Scientist: The target is a MULE transposase domain-containing protein from Hypocreales, possibly just one domain of it.

Target sequence: MVGLVWTFPYCIRMWRRFPEVVSFDNTYNTNRFKLPLFQVTGQTCLGTVFNAAFGLIDKERLEGFQFLTNGVRTLLDRYSIRTPDVVITDFDDQMKKTLGV

Starting minibinder: GLYYVPEIFELENGEKVDVETLFEDESDEELSDEELIELAKEAAKESYEIFKELFPDYKVLGIKVKFNDYLFKLKLN

Predicted starting complex, target first:
Amino acid sequence: MVGLVWTFPYCIRMWRRFPEVVSFDNTYNTNRFKLPLFQVTGQTCLGTVFNAAFGLIDKERLEGFQFLTNGVRTLLDRYSIRTPDVVITDFDDQMKKTLGV
Amino acid sequence: GLYYVPEIFELENGEKVDVETLFEDESDEELSDEELIELAKEAAKESYEIFKELFPDYKVLGIKVKFNDYLFKLKLN
Repeated sequence: MVGLVWTFPYCIRMWRRFPEVVSFDNTYNTNRFKLPLFQVTGQTCLGTVFNAAFGLIDKERLEGFQFLTNGVRTLLDRYSIRTPDVVITDFDDQMKKTLGV
Repeated sequence: GLYYVPEIFELENGEKVDVETLFEDESDEELSDEELIELAKEAAKESYEIFKELFPDYKVLGIKVKFNDYLFKLKLN
């Protein structure tokens, strides 16, 4: 397995309401899998952060980051959530373009 | 090659979790649909074990997998 992307129904409900900003945050994880956990987050109109999706990749390499961004694009399309106005990430500019920013 | 395996985890509380698993087969050989389906089943079991570890308060009753126009359900151990 190279990667995993998932979301919960409550995450989608928040995401549909506040689609404008999407952030990708790497959280060091002490889970027994020792794999990087990424949180895909959005912001409410009050600036409160919420989880939109979660991702796990087995290595911090181009294929893993591409899978993560493709997974987010798939979720946006599946739930008819509009393209974000702002994407905040440490990824390079090419991966930001994949998300439509 | 890289294979995207879309899944739905059906939870005990009635909610459904959308899961996308990326699986890599390192073989240079072209695989049959049956072989790819078996790899997709293995990927889904692996994602289930990871989800269980990360979110132990959520009980998964079933997993549906849609792969290459096939829809199948996994038995959980």

Colleague: Every structure and binding outcome here comes from computation, not measurement.

Scientist: How do the binder replacements E to I at position 20 and F to N at 51 affect affinity?

Colleague: Predicted affinity decreases. The pose shifts, and I20 trades a salt bridge with target R78 for packing on T74 and L75 and a backbone hydrogen bond with V5. Position 51 loses its packing on target F8 and hydrogen-bonds to the target's own N51. Either replacement could be responsible.

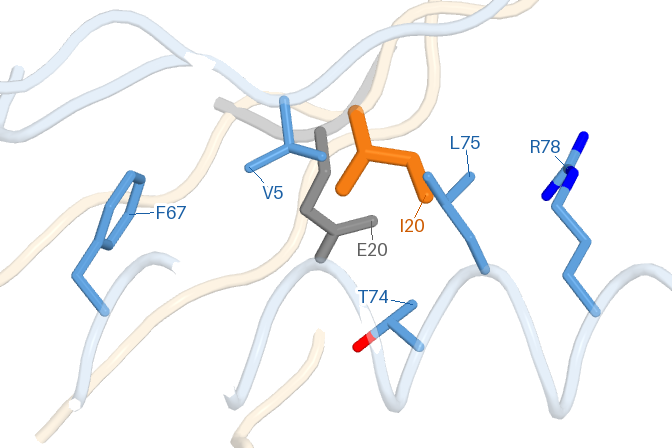
E to I at 20 near target V5, T74, L75 and R78, with the old side chain gray, the new one orange and target residues blue. Each close-up shows one of several predicted models, with close polar atoms joined by dashes; the text follows the consensus of the predictions, so the two can differ.

Scientist: Would D to Q at 18 with V to M at 19 improve on the template, our best design so far?

Colleague: No, it's predicted to be a lateral change. In the second strand, Q18 gains a backbone hydrogen bond with target T7 and packs on R78, while M19 lies against L4 and W6. Binder E24 loses target V2, perhaps offsetting those gains.

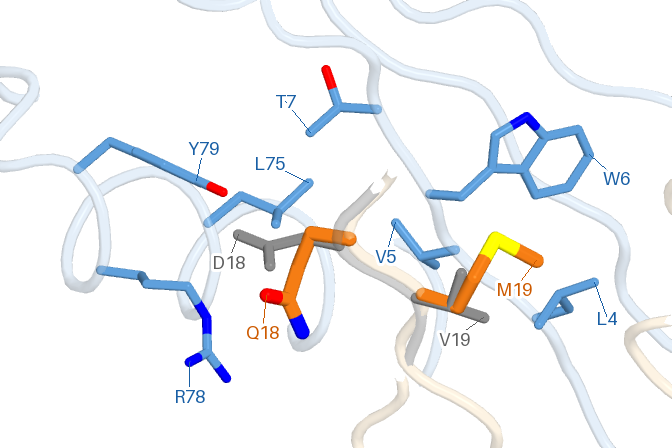
D to Q at 18 and V to M at 19, with target L4, W6, T7 and R78.

Scientist: What happens with S to F at 47?

Colleague: Modelled binding gets weaker. This helix serine has no steady contact, whereas phenylalanine packs on target L4 and W6. But the pose shifts and binder E24 leaves target V2, suggesting the ring is too bulky.

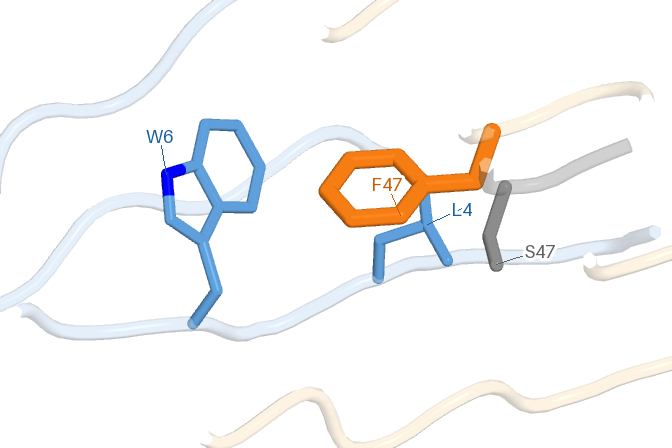
S to F at 47, with target L4 and W6.

Scientist: Following E to L at 24, how does the mutant compare?

Colleague: It's predicted to bind worse than the template. Leucine keeps the packing on target V2, reaches F67 and adds backbone hydrogen bonds with V2 and G3. Those contacts don't explain the decline.

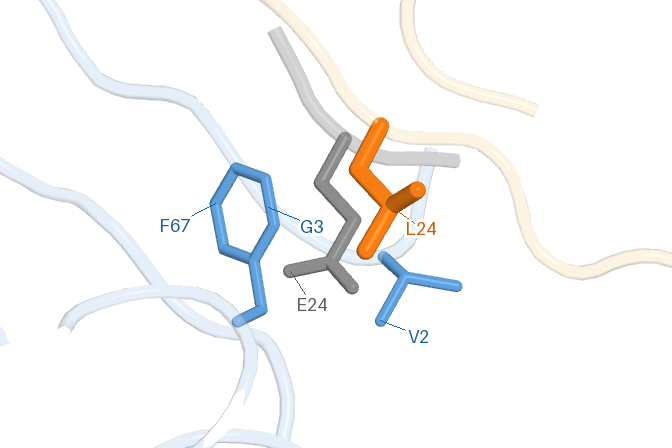
E to L at 24, with target V2, G3 and F67 and the old binder laid onto the new pose.

Scientist: Evaluate E to V at 15 with K to F at 16.

Colleague: Predicted affinity drops sharply. Neither original strand residue holds the target steadily, and the mutant has no reliable placement, so contacts offer no explanation.

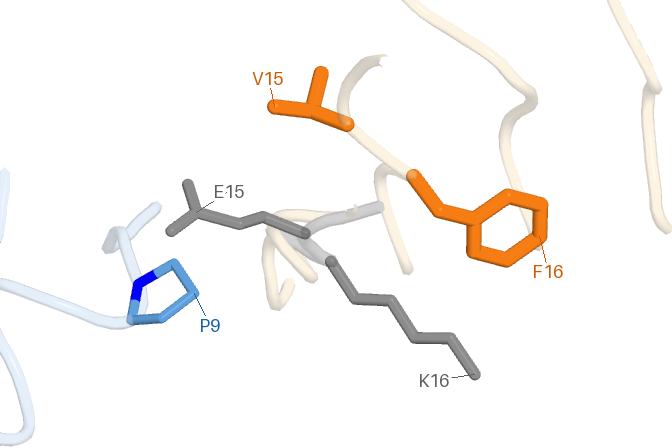
E to V at 15 and K to F at 16, overlaid on the template's pose near target P9.

Scientist: Would L to V at 2 with E to I at 46 be an improvement?

Colleague: No, a large predicted setback. These positions, in the first strand and first helix, have no lasting target contact in the template. The mutant's binding pose is uncertain, leaving the cause unclear.

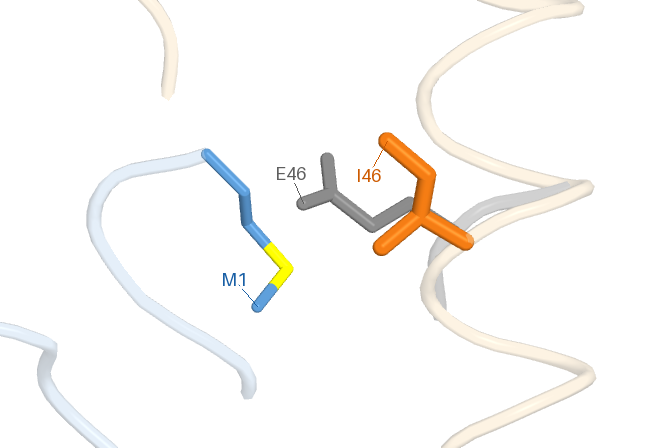
E to I at 46, overlaid on the template's pose near target M1.

Scientist: What if we go with S to N at 47 and E to D at 53?

Colleague: Computed binding weakens. Neither helix position has a steady contact beforehand; now N47 grazes target L4 and D53 forms a salt bridge with R32. Position 47 may prefer a small residue, though this pair can't establish that.

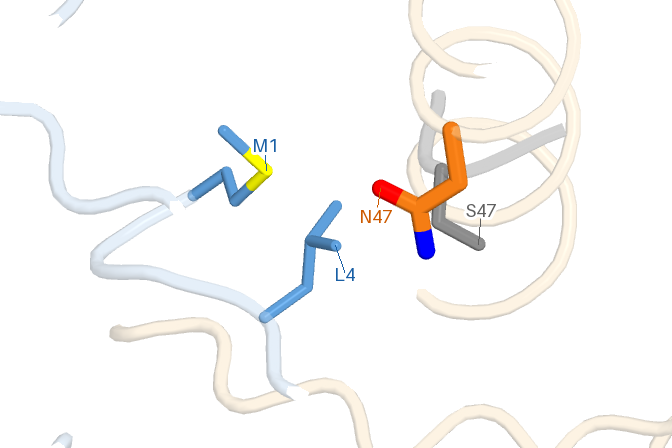
S to N at 47, with target M1 and L4.

Scientist: How does the binder compare after L to R at 2 and E to Y at 24?

Colleague: It's expected to bind comparably. Position 2 gains a salt bridge with target E63. Y24 keeps the contact with V2 and also packs against and hydrogen-bonds to E63. These additions bring no clear benefit, so the template stays.

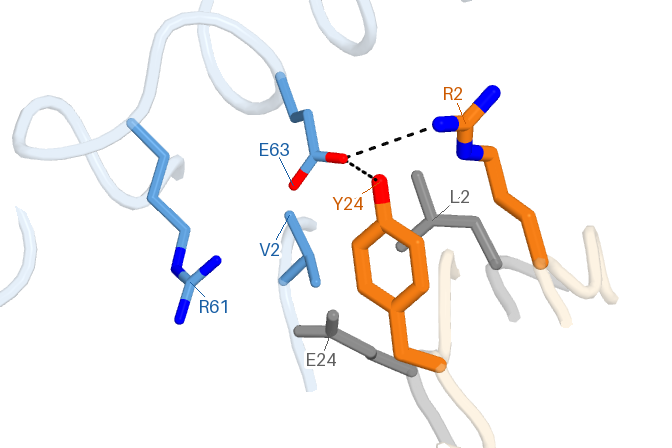
L to R at 2 and E to Y at 24, with target V2, R61 and E63.

Scientist: What is the effect of E to L at 15 with K to R at 16?

Colleague: Predicted affinity falls steeply, again without a trustworthy pose. Both mutants here replace E15 with a hydrophobic residue, so that glutamate may matter despite lacking a steady contact. However, both also change K16.

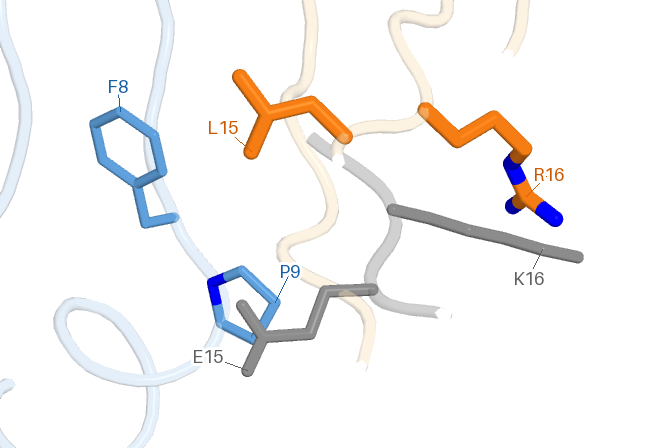
E to L at 15 and K to R at 16, overlaid on the template's pose near target F8 and P9.

Scientist: Would F to S at 51 give us a better hit?

Colleague: No, the prediction is a setback. Serine hydrogen-bonds to target W6 but gives up the packing on F8. Together with the earlier asparagine, this suggests that a hydrogen bond can't replace aromatic packing here.

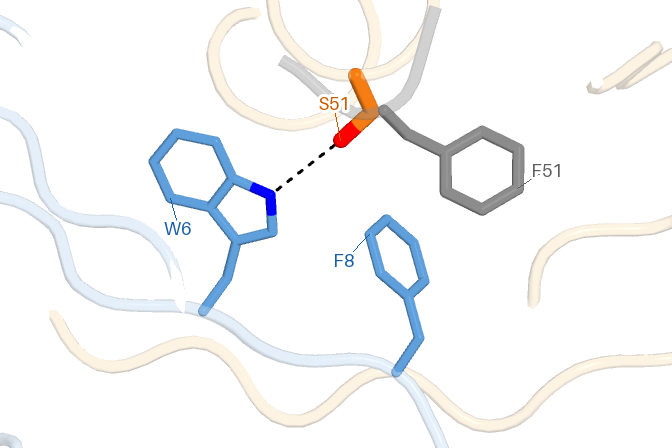
F to S at 51, with target W6 and F8 and the old binder laid onto the new pose.

Scientist: What happens with E to A at 24 and I to L at 50?

Colleague: Modelled binding gets weaker. A24 trades packing on target V2 for F67 and makes backbone hydrogen bonds with V2 and G3. L50 newly packs on target W6, F33, L37 and F54. The contacts don't explain the loss, though leucine at 24 makes the same backbone bonds and also fares worse.

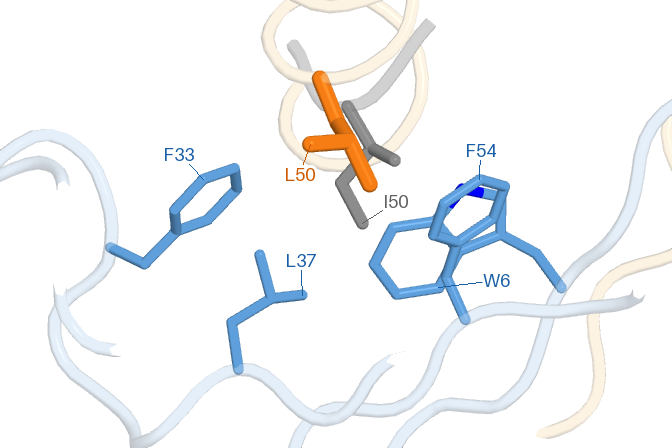
I to L at 50, with target W6, F33, L37 and F54 and the old binder laid onto the new pose.

Scientist: How does E to I at 20 with E to D at 53 compare?

Colleague: It's predicted to bind better and becomes the template. The pose shifts, and I20 gives up the salt bridge with target R78 to pack on F67 and T74, its backbone bonding to V5. D53 gains packing on F33. Isoleucine plausibly suits that largely nonpolar helix surface, but neither replacement is isolated, and each also appears in a losing pair.

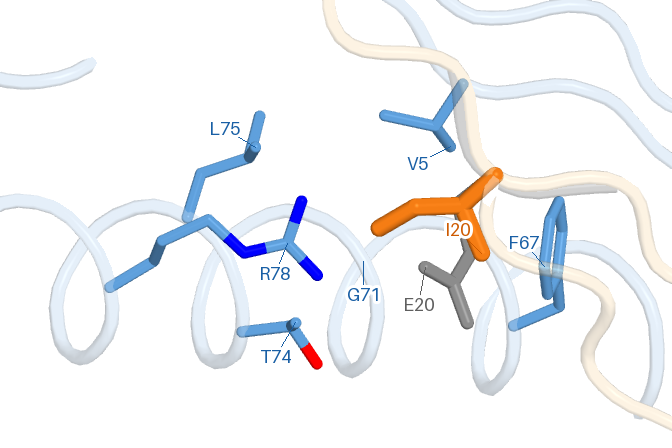
E to I at 20, with target V5, F67, T74 and R78.

Scientist: Evaluate D to A at 18 with E to V at 49.

Colleague: Predicted affinity decreases greatly, and no dependable pose emerges. In the new template, D18 has a backbone hydrogen bond with target T7, a salt bridge with R78, and packing and a hydrogen bond with Y79. E49 only brushes F33. Losing the aspartate's side chain is the likelier cause, though valine may contribute.

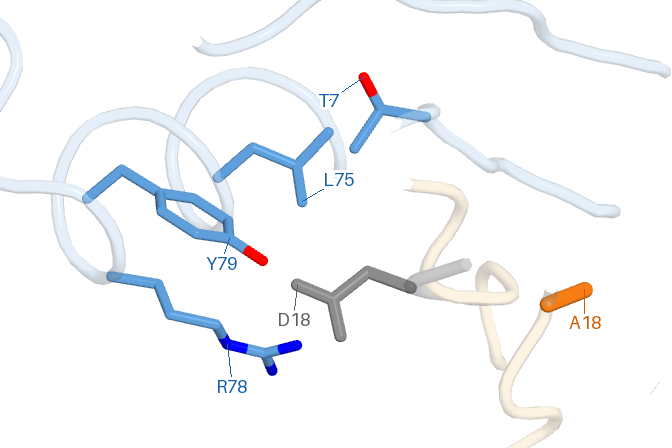
D to A at 18, overlaid on the template's pose near target T7, R78 and Y79.

Scientist: Would P to D at 6 improve on the template?

Colleague: Yes, a predicted improvement, and it's carried forward. This first-strand proline has no steady contact, while aspartate forms a salt bridge with target R78. Binder I20 also gains target L75, although binder L22 and F23 lose their packing on G3 and M1. Another acid beside the arginine probably accounts for the gain.

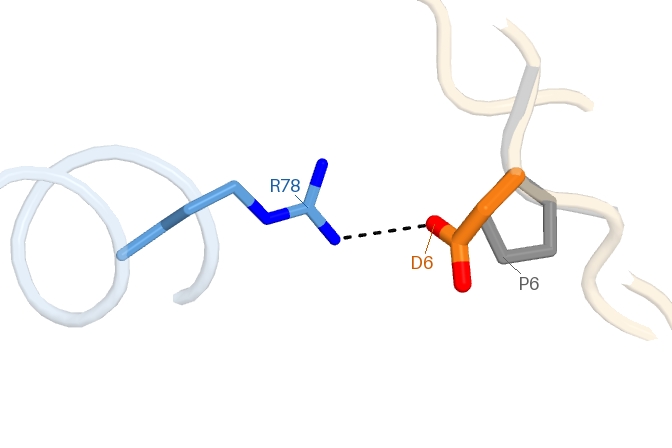
P to D at 6, with target R78.

Scientist: What happens with D to Y at 18 and I to E at 20?

Colleague: Computed binding weakens. Both keep their backbone hydrogen bonds. Y18 packs on target L75 and R78 but loses the salt bridge and the Y79 contacts, while E20 touches F67 instead of T74 and L75. That suggests the acid belongs at 18 and the hydrophobic residue at 20.

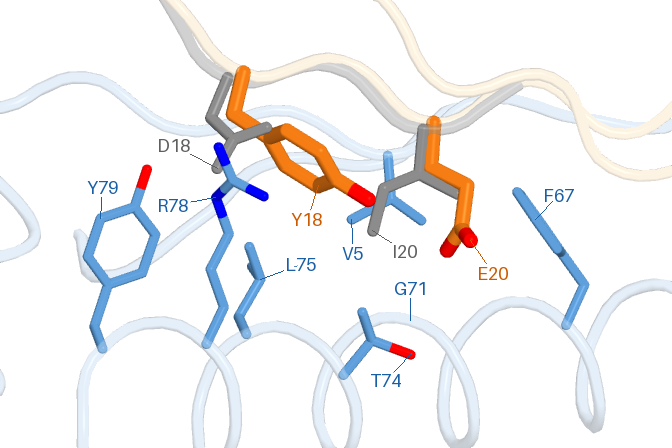
D to Y at 18 and I to E at 20, with target F67, T74, L75, R78 and Y79.

Scientist: How does the binder compare following T to E at 21 and F to H at 55?

Colleague: It's predicted to bind better, and both replacements stay. E21 keeps the packing on target M1 and adds L4. In the loop, H55 lets go of target F54 but still packs on W6 and F8, and its polar ring hydrogen-bonds to W6. Binder I20 regains target F67, and binder E24 forms a salt bridge with R61. The credit can't be divided between the replacements.

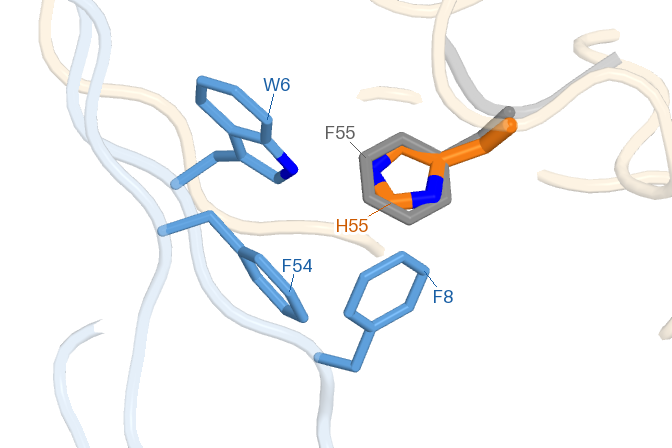
F to H at 55, with target W6, F8 and F54.

Scientist: Which design is best overall?

Colleague: That one, with D6, I20, E21, D53 and H55. It has a confidently modelled interface and is predicted to bind far better than the start.

Final sequence: GLYYVDEIFELENGEKVDVIELFEDESDEELSDEELIELAKEAAKESYEIFKDLHPDYKVLGIKVKFNDYLFKLKLN

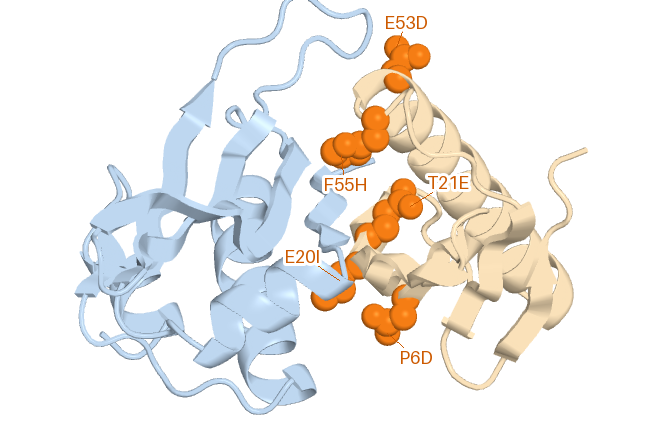
The final complex, with the target pale blue, the binder pale orange and side chains that differ from the start as orange spheres.

Scientist: So what does this target want from a binder?

Colleague: The predictions favor a strand that pairs with the target's N-terminal strand through the backbones of binder residues 18, 20 and 22. Hydrophobic side chains flank that pairing: binder I20 against target F67, T74 and L75, V19 and I50 against L4, and the F51 ring against W6 and F8. Histidine at 55 fits beside those same aromatics. Acids meet the target's arginines, with D6 and D18 at R78, E24 at R61, and E49 and D53 at R32.

The predictions argue against bulk at 47, small polar residues at 51 and leucine at 24. Less certainly, since the evidence comes from paired replacements, they disfavor removing the acid at 18 from the later templates, or changing E15 and K16, or L2 and E46, together.